Reading a Helical Surface: A Nanobody Against a Mycobacterial Antitermination Regulator

Start with a glycine. It sits within a helix of the target, and because glycine has no side chain, it leaves the helix backbone unusually open to a partner. Most helix positions hide their backbone behind a side chain; this one does not. The target is a transcription antitermination regulator from Mycobacterium, and the chain used here may be only one domain of it. The binder is a nanobody, a single antibody domain of 115 residues that reaches its target mainly through three loops, CDR1, CDR2 and CDR3.

Target sequence: MHHHHHHPHPRPGDHRSRREIDQAIGALMGIRRCSAEDALQEIAQAVHTTGIGIGGVSRALLDTVAGPAEPGAGPAHAHWATVLALPAREAPP

Starting binder sequence: QVQLVESGGALVQPGGSLRLSCAASGFTVRNAVGRWYRQAPGKEREWVAGMLPGSGRTSYEDSVKGRFTISRDDARNTVYLQMNSLKPEDTAVYYCNVILQDEYWGQGTQVTVSS

A model of the two together, with the target as the first chain:
Amino acid sequence: MHHHHHHPHPRPGDHRSRREIDQAIGALMGIRRCSAEDALQEIAQAVHTTGIGIGGVSRALLDTVAGPAEPGAGPAHAHWATVLALPAREAPP
Amino acid sequence: QVQLVESGGALVQPGGSLRLSCAASGFTVRNAVGRWYRQAPGKEREWVAGMLPGSGRTSYEDSVKGRFTISRDDARNTVYLQMNSLKPEDTAVYYCNVILQDEYWGQGTQVTVSS
């Protein structure tokens, strides 16, 4: 007999995380002008780099794309602020 | 094809209010990261406000907090910037920006705050 804590279904935030992951892929594609595959690879690398799960990394990406990180933001926000380095962009001609 | 059309820019006295609109076609604004930027003459363009997809959580540049509000009307597929207590330093061309699998910019709308 084994002892374990069992969750037969994903934690309550899992559906929100999938939506946020898809949104993050789309946002990164827009910023990088890359494929969805490349965007997902970059998000996966951020998971590896930060140790934060893909849902948390995806939420932090969306926050960073929306605007400068708020004070006290965590390691995922710091990661994206560094690698995206999003200056104000000029309007298209 | 995606289009963003800003409107609502005007000449207004200090202390006045304006609402800018950014009407979108070719995609659903609810699914995009929405942003407003502004560019004053001779200055770099600066971020003003942002809004997340879905929930619509908002963020603002410090100098506009409490005066400006970004919002979204999903039925009209339109992003807004309500600007209150306008100051001369708010004078700029304001640009709507959205990101959903690509990045799109409007052509800009001029806001002039002058006595």

The glycine is Gly26 of the target. Near it on the helices lie nonpolar side chains, among them Ala27, Met29, Ile31, Leu62, Val65 and Ala66, and a second glycine, Gly30. Polar and charged groups share the site: Gln23, the acids Glu20, Asp22 and Asp63, and the base Arg59. A short loop stretch, Gly67 and Pro68, borders it. Residues are numbered sequentially along each chain, so binder numbers may differ from those of standard antibody schemes.

All structures and outcomes here are computed, not measured in a laboratory. Each mutant is compared with the parent, the best design so far. The starting binder is the first parent, and the model does not place it reliably on the target, so its contacts cannot be listed.

The first mutant is V33I, in CDR1. Valine and isoleucine are both nonpolar, and isoleucine is larger by one carbon. What Val33 touches in this parent is unknown, for want of a dependable pose. The substitution is expected to hurt, and the parent stays. The mutant is not placed reliably either, so no contact explains the result; at most, we can infer that the extra bulk is unwelcome.

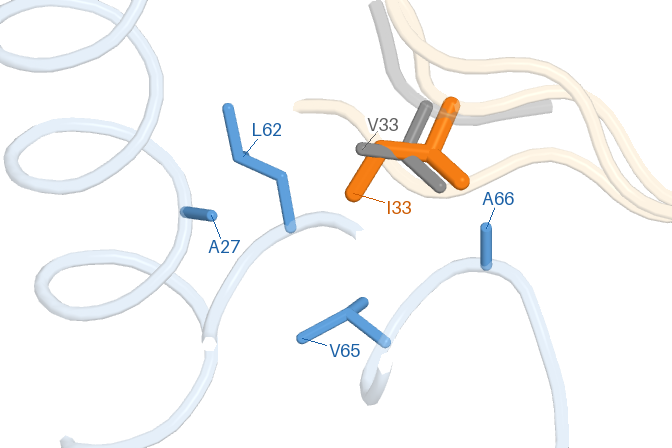
Close-up of V33I, with the old side chain in gray, the new one in orange and target residues Ala27, Leu62, Val65 and Ala66 in blue. Throughout, dashed lines are the polar contacts of just the one model drawn; the description keeps to bonds found in a majority of the models.

Next comes E103T, in CDR3. It replaces a negatively charged side chain with a smaller, neutral one that can still hydrogen bond. Again, the contacts of the old residue cannot be read. Binding is expected to suffer, so the starting binder remains the parent. The new threonine has no dependable contacts to report, and the cause stays open, though the lost charge is one possibility.

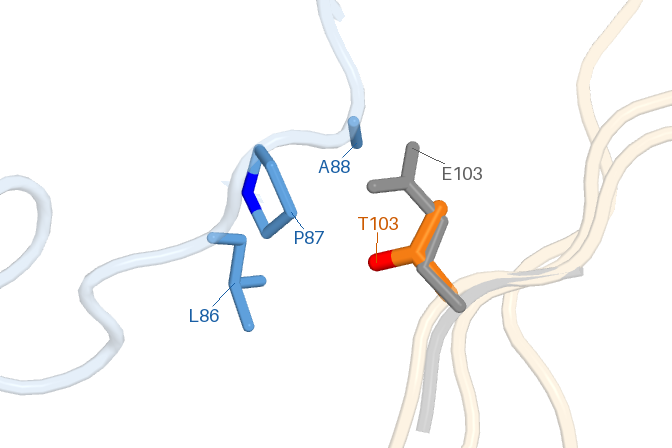
Close-up of E103T, with the old binder laid onto the new pose and target residues Leu86, Pro87 and Ala88 drawn.

The same position is tried with E103D. Aspartate keeps the negative charge of glutamate on a side chain one carbon shorter. The parent is unchanged, so the contacts of Glu103 are still unknown. This mutant, too, is expected to hurt, and it is not carried forward. No trustworthy contacts appear for Asp103. Since the charge is kept here, its loss cannot be the whole story at this position; the contacts do not settle what is.

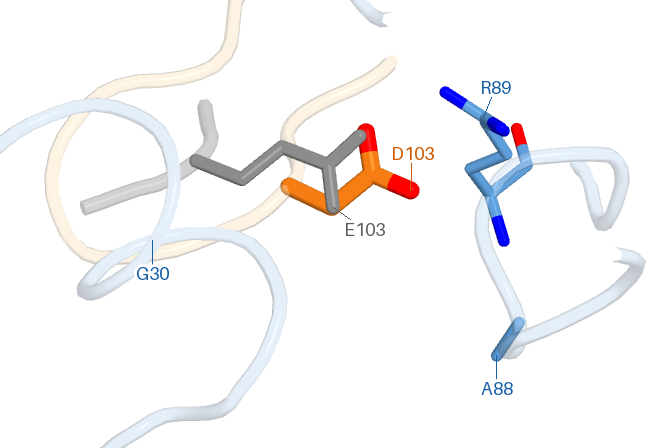
Close-up of E103D, with target residues Gly30, Ala88 and Arg89 drawn.

Still in CDR3, Q101F exchanges a polar amide side chain for a large aromatic one. Gln101 has no readable contacts in the parent. The substitution is expected to help greatly, and the mutant becomes the new parent. Phe101 now lies against the target's Gly26 and Met29, and its backbone hydrogen bonds with the backbone of Gly26. A likely reason is that a broad nonpolar ring suits methionine better than a polar amide does.

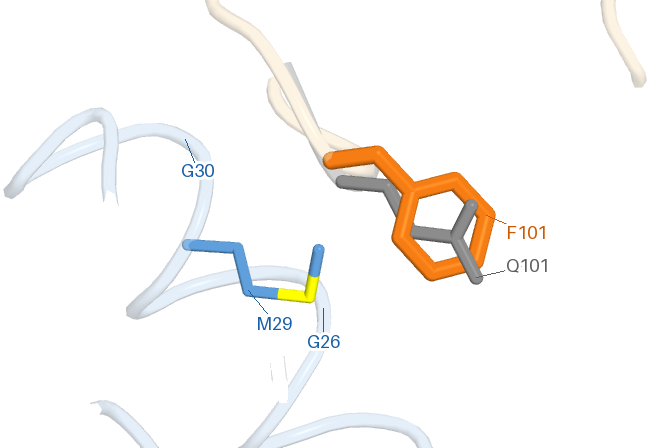
Close-up of Q101F, with target residues Gly26, Met29 and Gly30 drawn.

With Phe101 in place, the parent's contacts can be read. Two positions earlier in CDR3, Ile99 rests against Ala27, Gly30 and Ile31 of the target. The next mutant is I99H, which puts a polar aromatic ring where a nonpolar chain was. It is expected to hurt badly, and the parent with Phe101 is kept. The model no longer finds a reliable pose, so no contacts can be given for His99. The probable reason is polarity: histidine is a poor match for alanine and isoleucine.

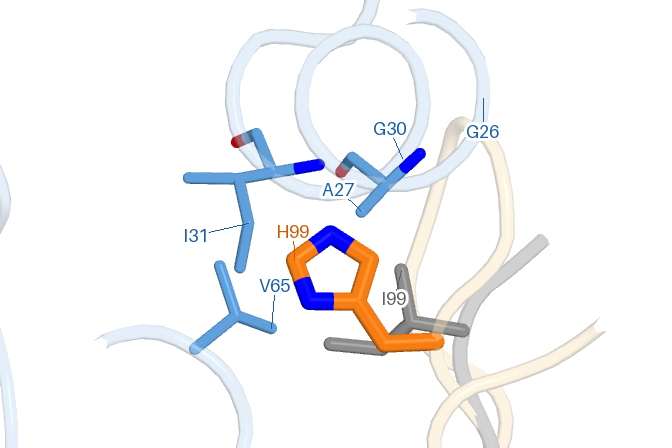
Close-up of I99H, with the mutant laid onto the parent's pose and target residues Gly26, Ala27, Gly30, Ile31 and Val65 drawn.

Two neighbors in CDR2 change together in M51S+L52V. In the parent, Met51 makes only slight contact with the target's Ala66, while Leu52 lies against Leu62. Serine is smaller and more polar than methionine; valine is a slightly shorter nonpolar residue than leucine. The pair is expected to help greatly, and both substitutions pass into the new parent. Yet the local contacts hardly change: Ser51 still just grazes Ala66, and Val52 still meets Leu62. Elsewhere, the binder's Asn31 gains a hydrogen bond to target Gln23, while Tyr37 and Arg45 lose contacts with Ala88 and Ala91. The new hydrogen bond may contribute, but the two substitutions are not tested apart, so neither can be given the credit.

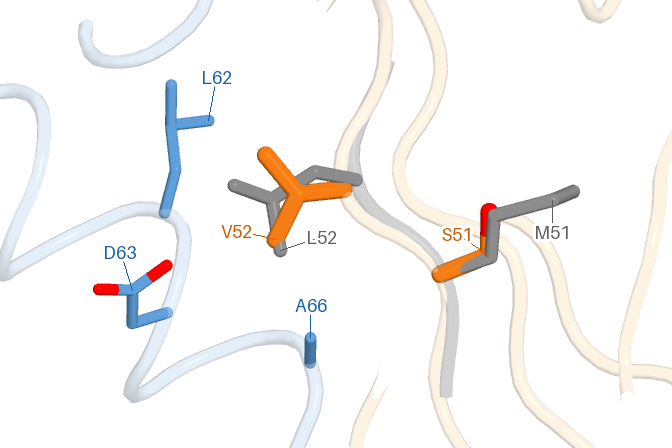
Close-up of M51S+L52V, with target residues Leu62, Asp63 and Ala66 drawn.

Back in CDR1, the parent's Arg35 hydrogen bonds through its side chain to the backbone of target Val65 and also lies against Ala66. The mutant R35P substitutes a compact, rigid residue whose side chain cannot hydrogen bond. It is expected to hurt badly, and Arg35 stays in the parent. No reliable pose remains from which to read contacts for Pro35. Loss of the side-chain hydrogen bond is a reasonable explanation, though proline may also disturb the loop.

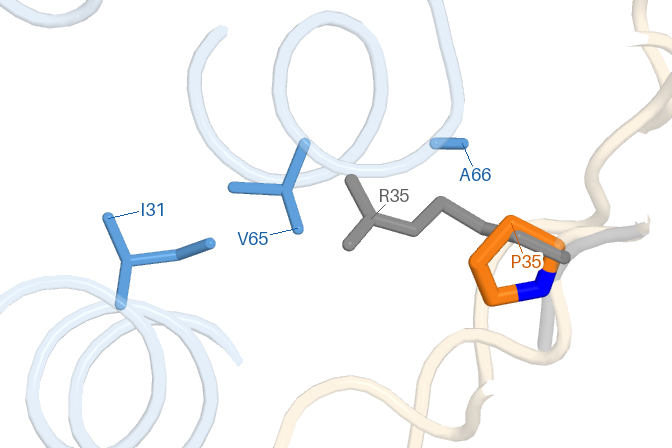
Close-up of R35P, with the mutant laid onto the parent's pose and target residues Ile31, Val65 and Ala66 drawn.

CDR3 takes two substitutions at once in L100I+F101M. The parent's Leu100 touches target Gly26; Phe101 covers Gly26 and Met29 and shares the backbone hydrogen bond with Gly26. Both replacements are nonpolar, but methionine gives up the aromatic ring. The double mutant is expected to hurt, so Leu100 and Phe101 remain. Ile100 has only a faint contact with Gly26, and Met101 keeps Met29 and the backbone hydrogen bond but no longer covers Gly26. Val52 picks up contact with Asp63, which evidently does not make up the difference. Reduced contact at Gly26 is the likely cause, and the blame cannot be divided between the two changes.

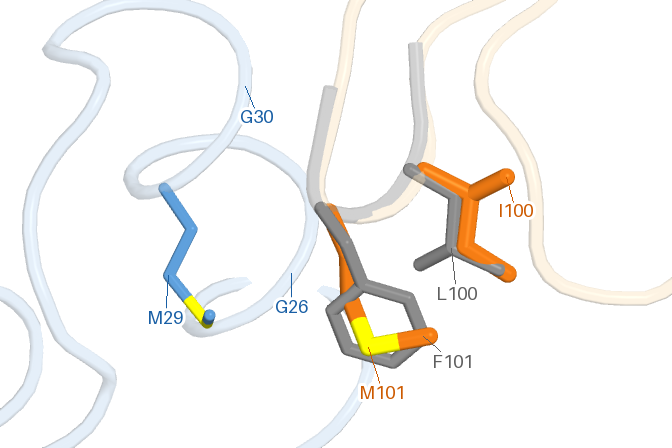
Close-up of L100I+F101M, with target residues Gly26, Met29 and Gly30 drawn.

Arg57, in CDR2, forms a salt bridge with the target's Asp63 in the parent. The mutant R57S replaces this long, positively charged side chain with a short, neutral one that can still hydrogen bond. It is expected to hurt, and the parent is unchanged. Ser57 does reach Asp63 with a hydrogen bond, and the binder's Arg45 gains contact with Pro92. The simplest inference is that a neutral hydrogen bond does not replace the attraction between opposite charges.

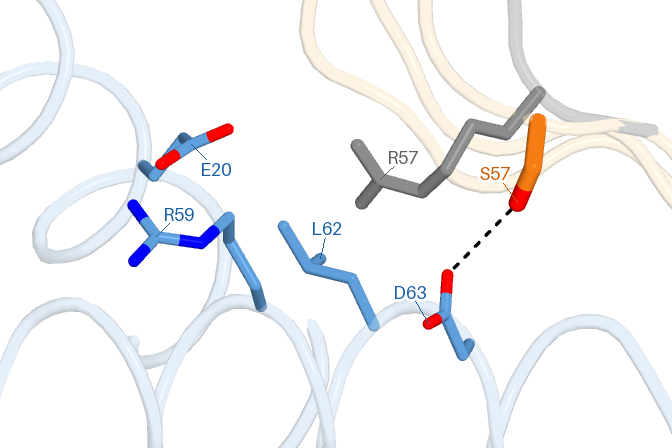
Close-up of R57S, with target residues Glu20, Arg59, Leu62 and Asp63 drawn.

L100Y changes position 100 alone. The parent's Leu100 lies against Gly26, and tyrosine brings a larger aromatic side chain with a hydroxyl group. This mutant is expected to help, and it becomes the parent. Tyr100 keeps the contact with Gly26 and adds one with Gln23 of the target. Greater size probably accounts for the wider contact; no hydrogen bond from the new hydroxyl is seen.

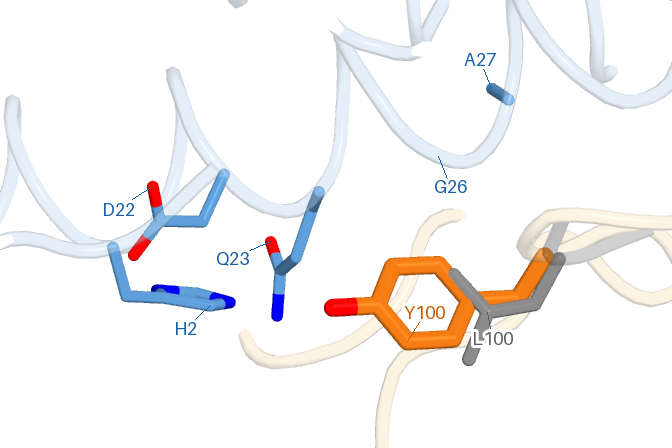
Close-up of L100Y, with target residues His2, Asp22, Gln23, Gly26 and Ala27 drawn.

In this new parent, Arg57 touches target Arg59 as well as holding its salt bridge with Asp63. The mutant R57L puts a nonpolar side chain there. It is expected to hurt, so arginine is retained. Leu57 has only a marginal contact with Asp63, and the one with Arg59 is gone. The likely reason is that leucine offers an acid neither charge nor a hydrogen bond.

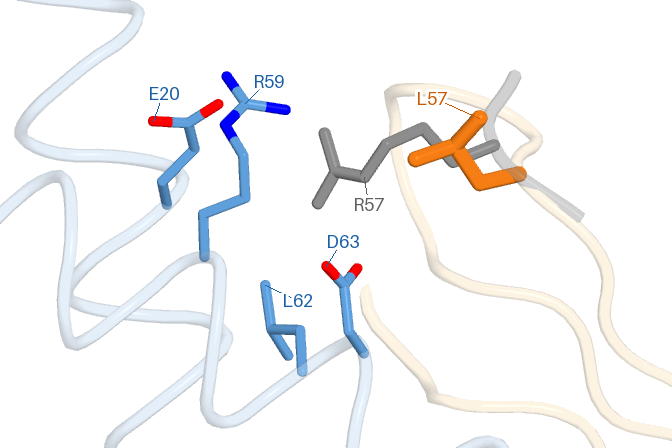
Close-up of R57L, with target residues Glu20, Arg59, Leu62 and Asp63 drawn.

R57Y asks the same position to work with a bulky aromatic ring, polar at its tip but uncharged. The parent's Arg57 still has its salt bridge to Asp63 and its contact with Arg59. The substitution is expected to hurt badly, and the parent remains as it was. Tyr57 does lie against Asp63, but the whole pose shifts, and the binder's Pro53 loses its contact with Leu62. Contact with the acid without the matching charge seems not to be enough.

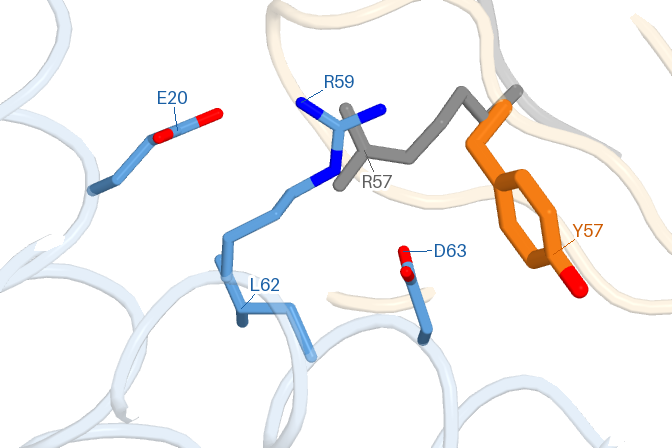
Close-up of R57Y, with target residues Glu20, Arg59, Leu62 and Asp63 drawn.

Pro53, also in CDR2, rests against the target's Gln23 and Leu62. The mutant P53T introduces a small side chain with a hydroxyl group. It is expected to hurt badly, and proline stays. The backbone of Thr53 now hydrogen bonds to Gln23, but the proline's contacts are missing. Around the same glutamine, Asn31 loses both its hydrogen bond and its packing, and Tyr100 also lets go. One new hydrogen bond probably cannot pay for that many losses.

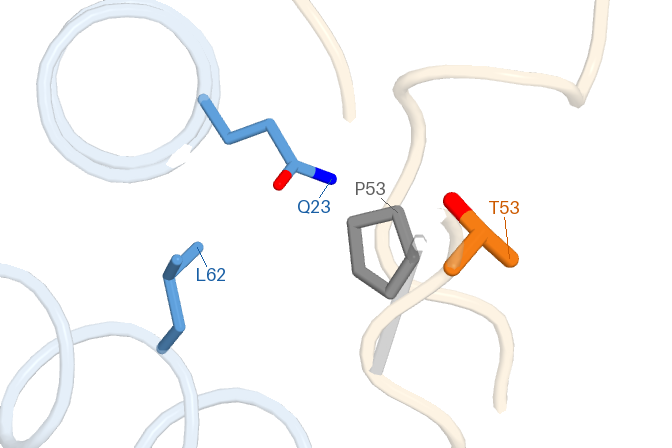
Close-up of P53T, with target residues Gln23 and Leu62 drawn.

R57E reverses the charge at position 57. Arg57, in the parent, pairs with Asp63 and touches Arg59; glutamate is negative, like Asp63 itself. The mutant is expected to hurt badly and is set aside. Glu57 has no lasting contact with the target. Repulsion between like charges is the natural inference, and the nearby Arg59 does not appear to rescue it.

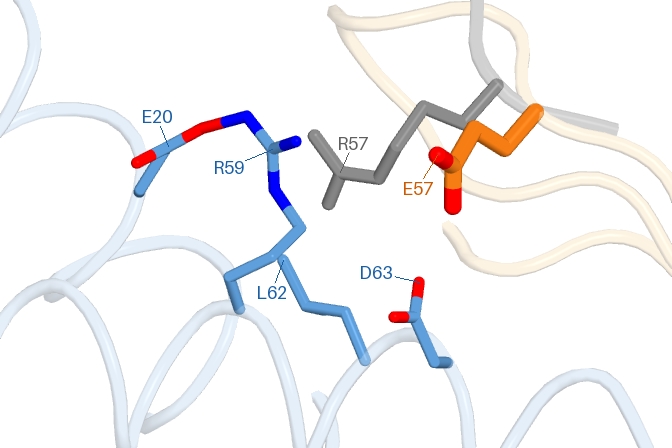
Close-up of R57E, with target residues Glu20, Arg59, Leu62 and Asp63 drawn.

R35K returns to CDR1 with a gentler exchange, one positively charged side chain for another. Arg35 hydrogen bonds to the backbone of Val65 and lies against Ala66. The substitution is expected to make almost no difference, so the parent keeps its arginine. Lys35 reproduces both contacts, which fits the near-equal outcome.

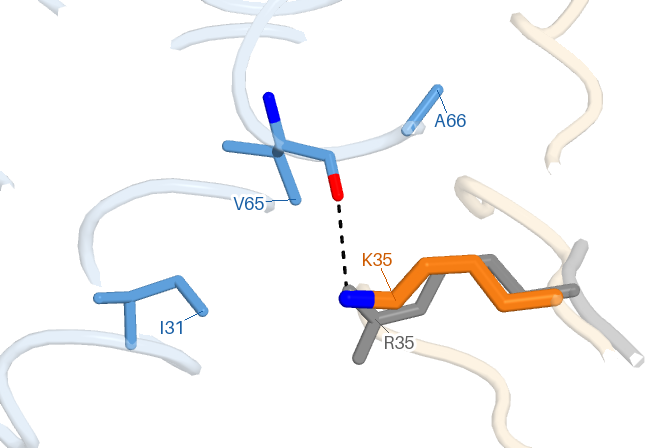
Close-up of R35K, with target residues Ile31, Val65 and Ala66 drawn.

P53F places a large aromatic ring where proline touches Gln23 and Leu62. This mutant is expected to hurt, though less severely than threonine did, and Pro53 is retained. The backbone of Phe53 hydrogen bonds to Gln23, but proline's contacts with Gln23 and Leu62 are not kept. Asn31 exchanges its side-chain hydrogen bond to Gln23 for one from its backbone and loses its packing there. The ring may simply be too large to take proline's place.

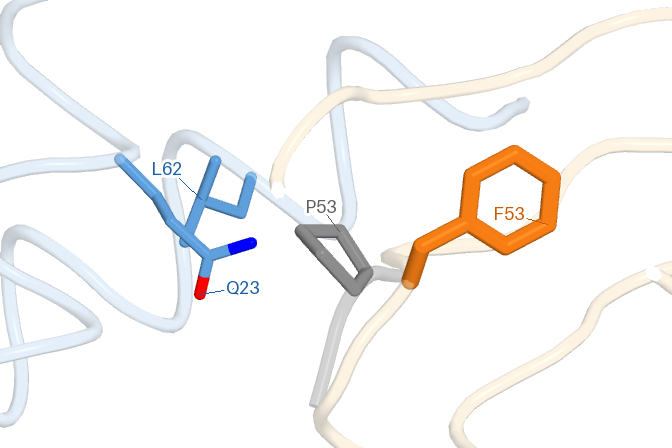
Close-up of P53F, with target residues Gln23 and Leu62 drawn.

P53F+I99Q combines that phenylalanine with a polar amide at position 99. In the parent, Pro53 touches Gln23 and Leu62, while Ile99 covers Ala27, Gly30 and Ile31. The double mutant is expected to hurt badly, and neither substitution is adopted. It has no dependable pose, so its contacts cannot be described. P53F alone is expected to do less harm, which suggests that the polar glutamine adds to the damage in this pairing.

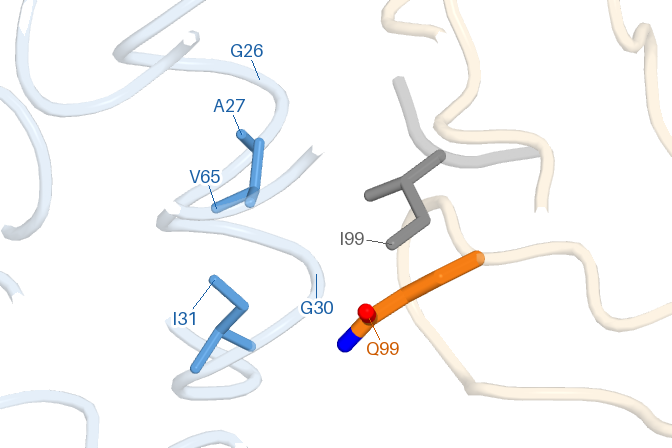
Close-up of I99Q, with target residues Gly26, Ala27, Gly30, Ile31 and Val65 drawn.

The best design overall is therefore the parent that L100Y produced. It differs from the starting binder by M51S, L52V, L100Y and Q101F, is predicted to be far better than that binder, and has a confidently modelled interface.

Best binder sequence: QVQLVESGGALVQPGGSLRLSCAASGFTVRNAVGRWYRQAPGKEREWVAGSVPGSGRTSYEDSVKGRFTISRDDARNTVYLQMNSLKPEDTAVYYCNVIYFDEYWGQGTQVTVSS

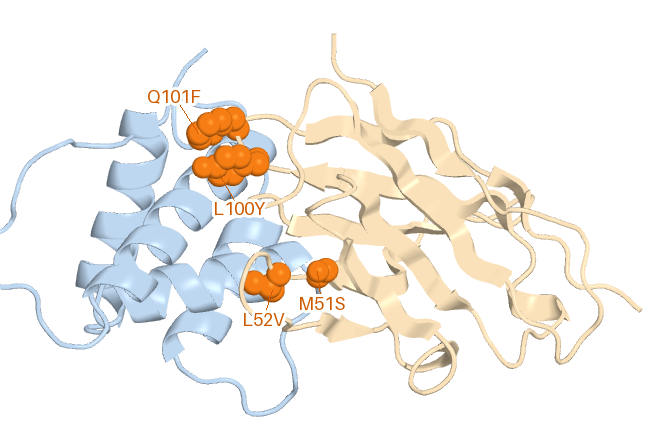
The whole final complex, with the target in pale blue, the binder in pale orange and the side chains that differ from the start shown as orange spheres.

What, then, does this target want from a binder? The predictions favor a nonpolar CDR3 over the glycine-bearing helix. Position 101 does best with phenylalanine against Gly26 and Met29; glutamine is clearly poorer, and methionine has been tried only alongside another change. Position 100 favors tyrosine, which reaches Gln23 as well as Gly26. Position 99 should stay nonpolar, as isoleucine is, against Ala27, Gly30 and Ile31: histidine is strongly disfavored, and glutamine looks poor too, though it was tested only with P53F.

In CDR2, position 57 favors arginine, whose positive charge answers Asp63. Serine, leucine, tyrosine and glutamate are all predicted to be worse, so neither a hydrogen bond nor bulk alone replaces that charge. Lysine is untested there. Position 53 favors proline against Gln23 and Leu62, since both a smaller polar residue and a large aromatic one lose its contacts. Serine at 51 and valine at 52 are favored as a pair, with their separate shares unknown.

In CDR1, position 35 needs a side chain that can hydrogen bond to the backbone of Val65 and lie against Ala66. Arginine and lysine serve about equally well; proline is to be avoided. Asn31 supports the site through Gln23, and Val33 lies against Val65 and Ala66, where the larger isoleucine was not favored in the starting binder. From the framework, Trp47 hydrogen bonds to the backbone of Ala66 and covers Ala66, Gly67 and Pro68; it was never varied, so its importance is only presumed. Glu103 is best left alone, although its contacts do not tell us why.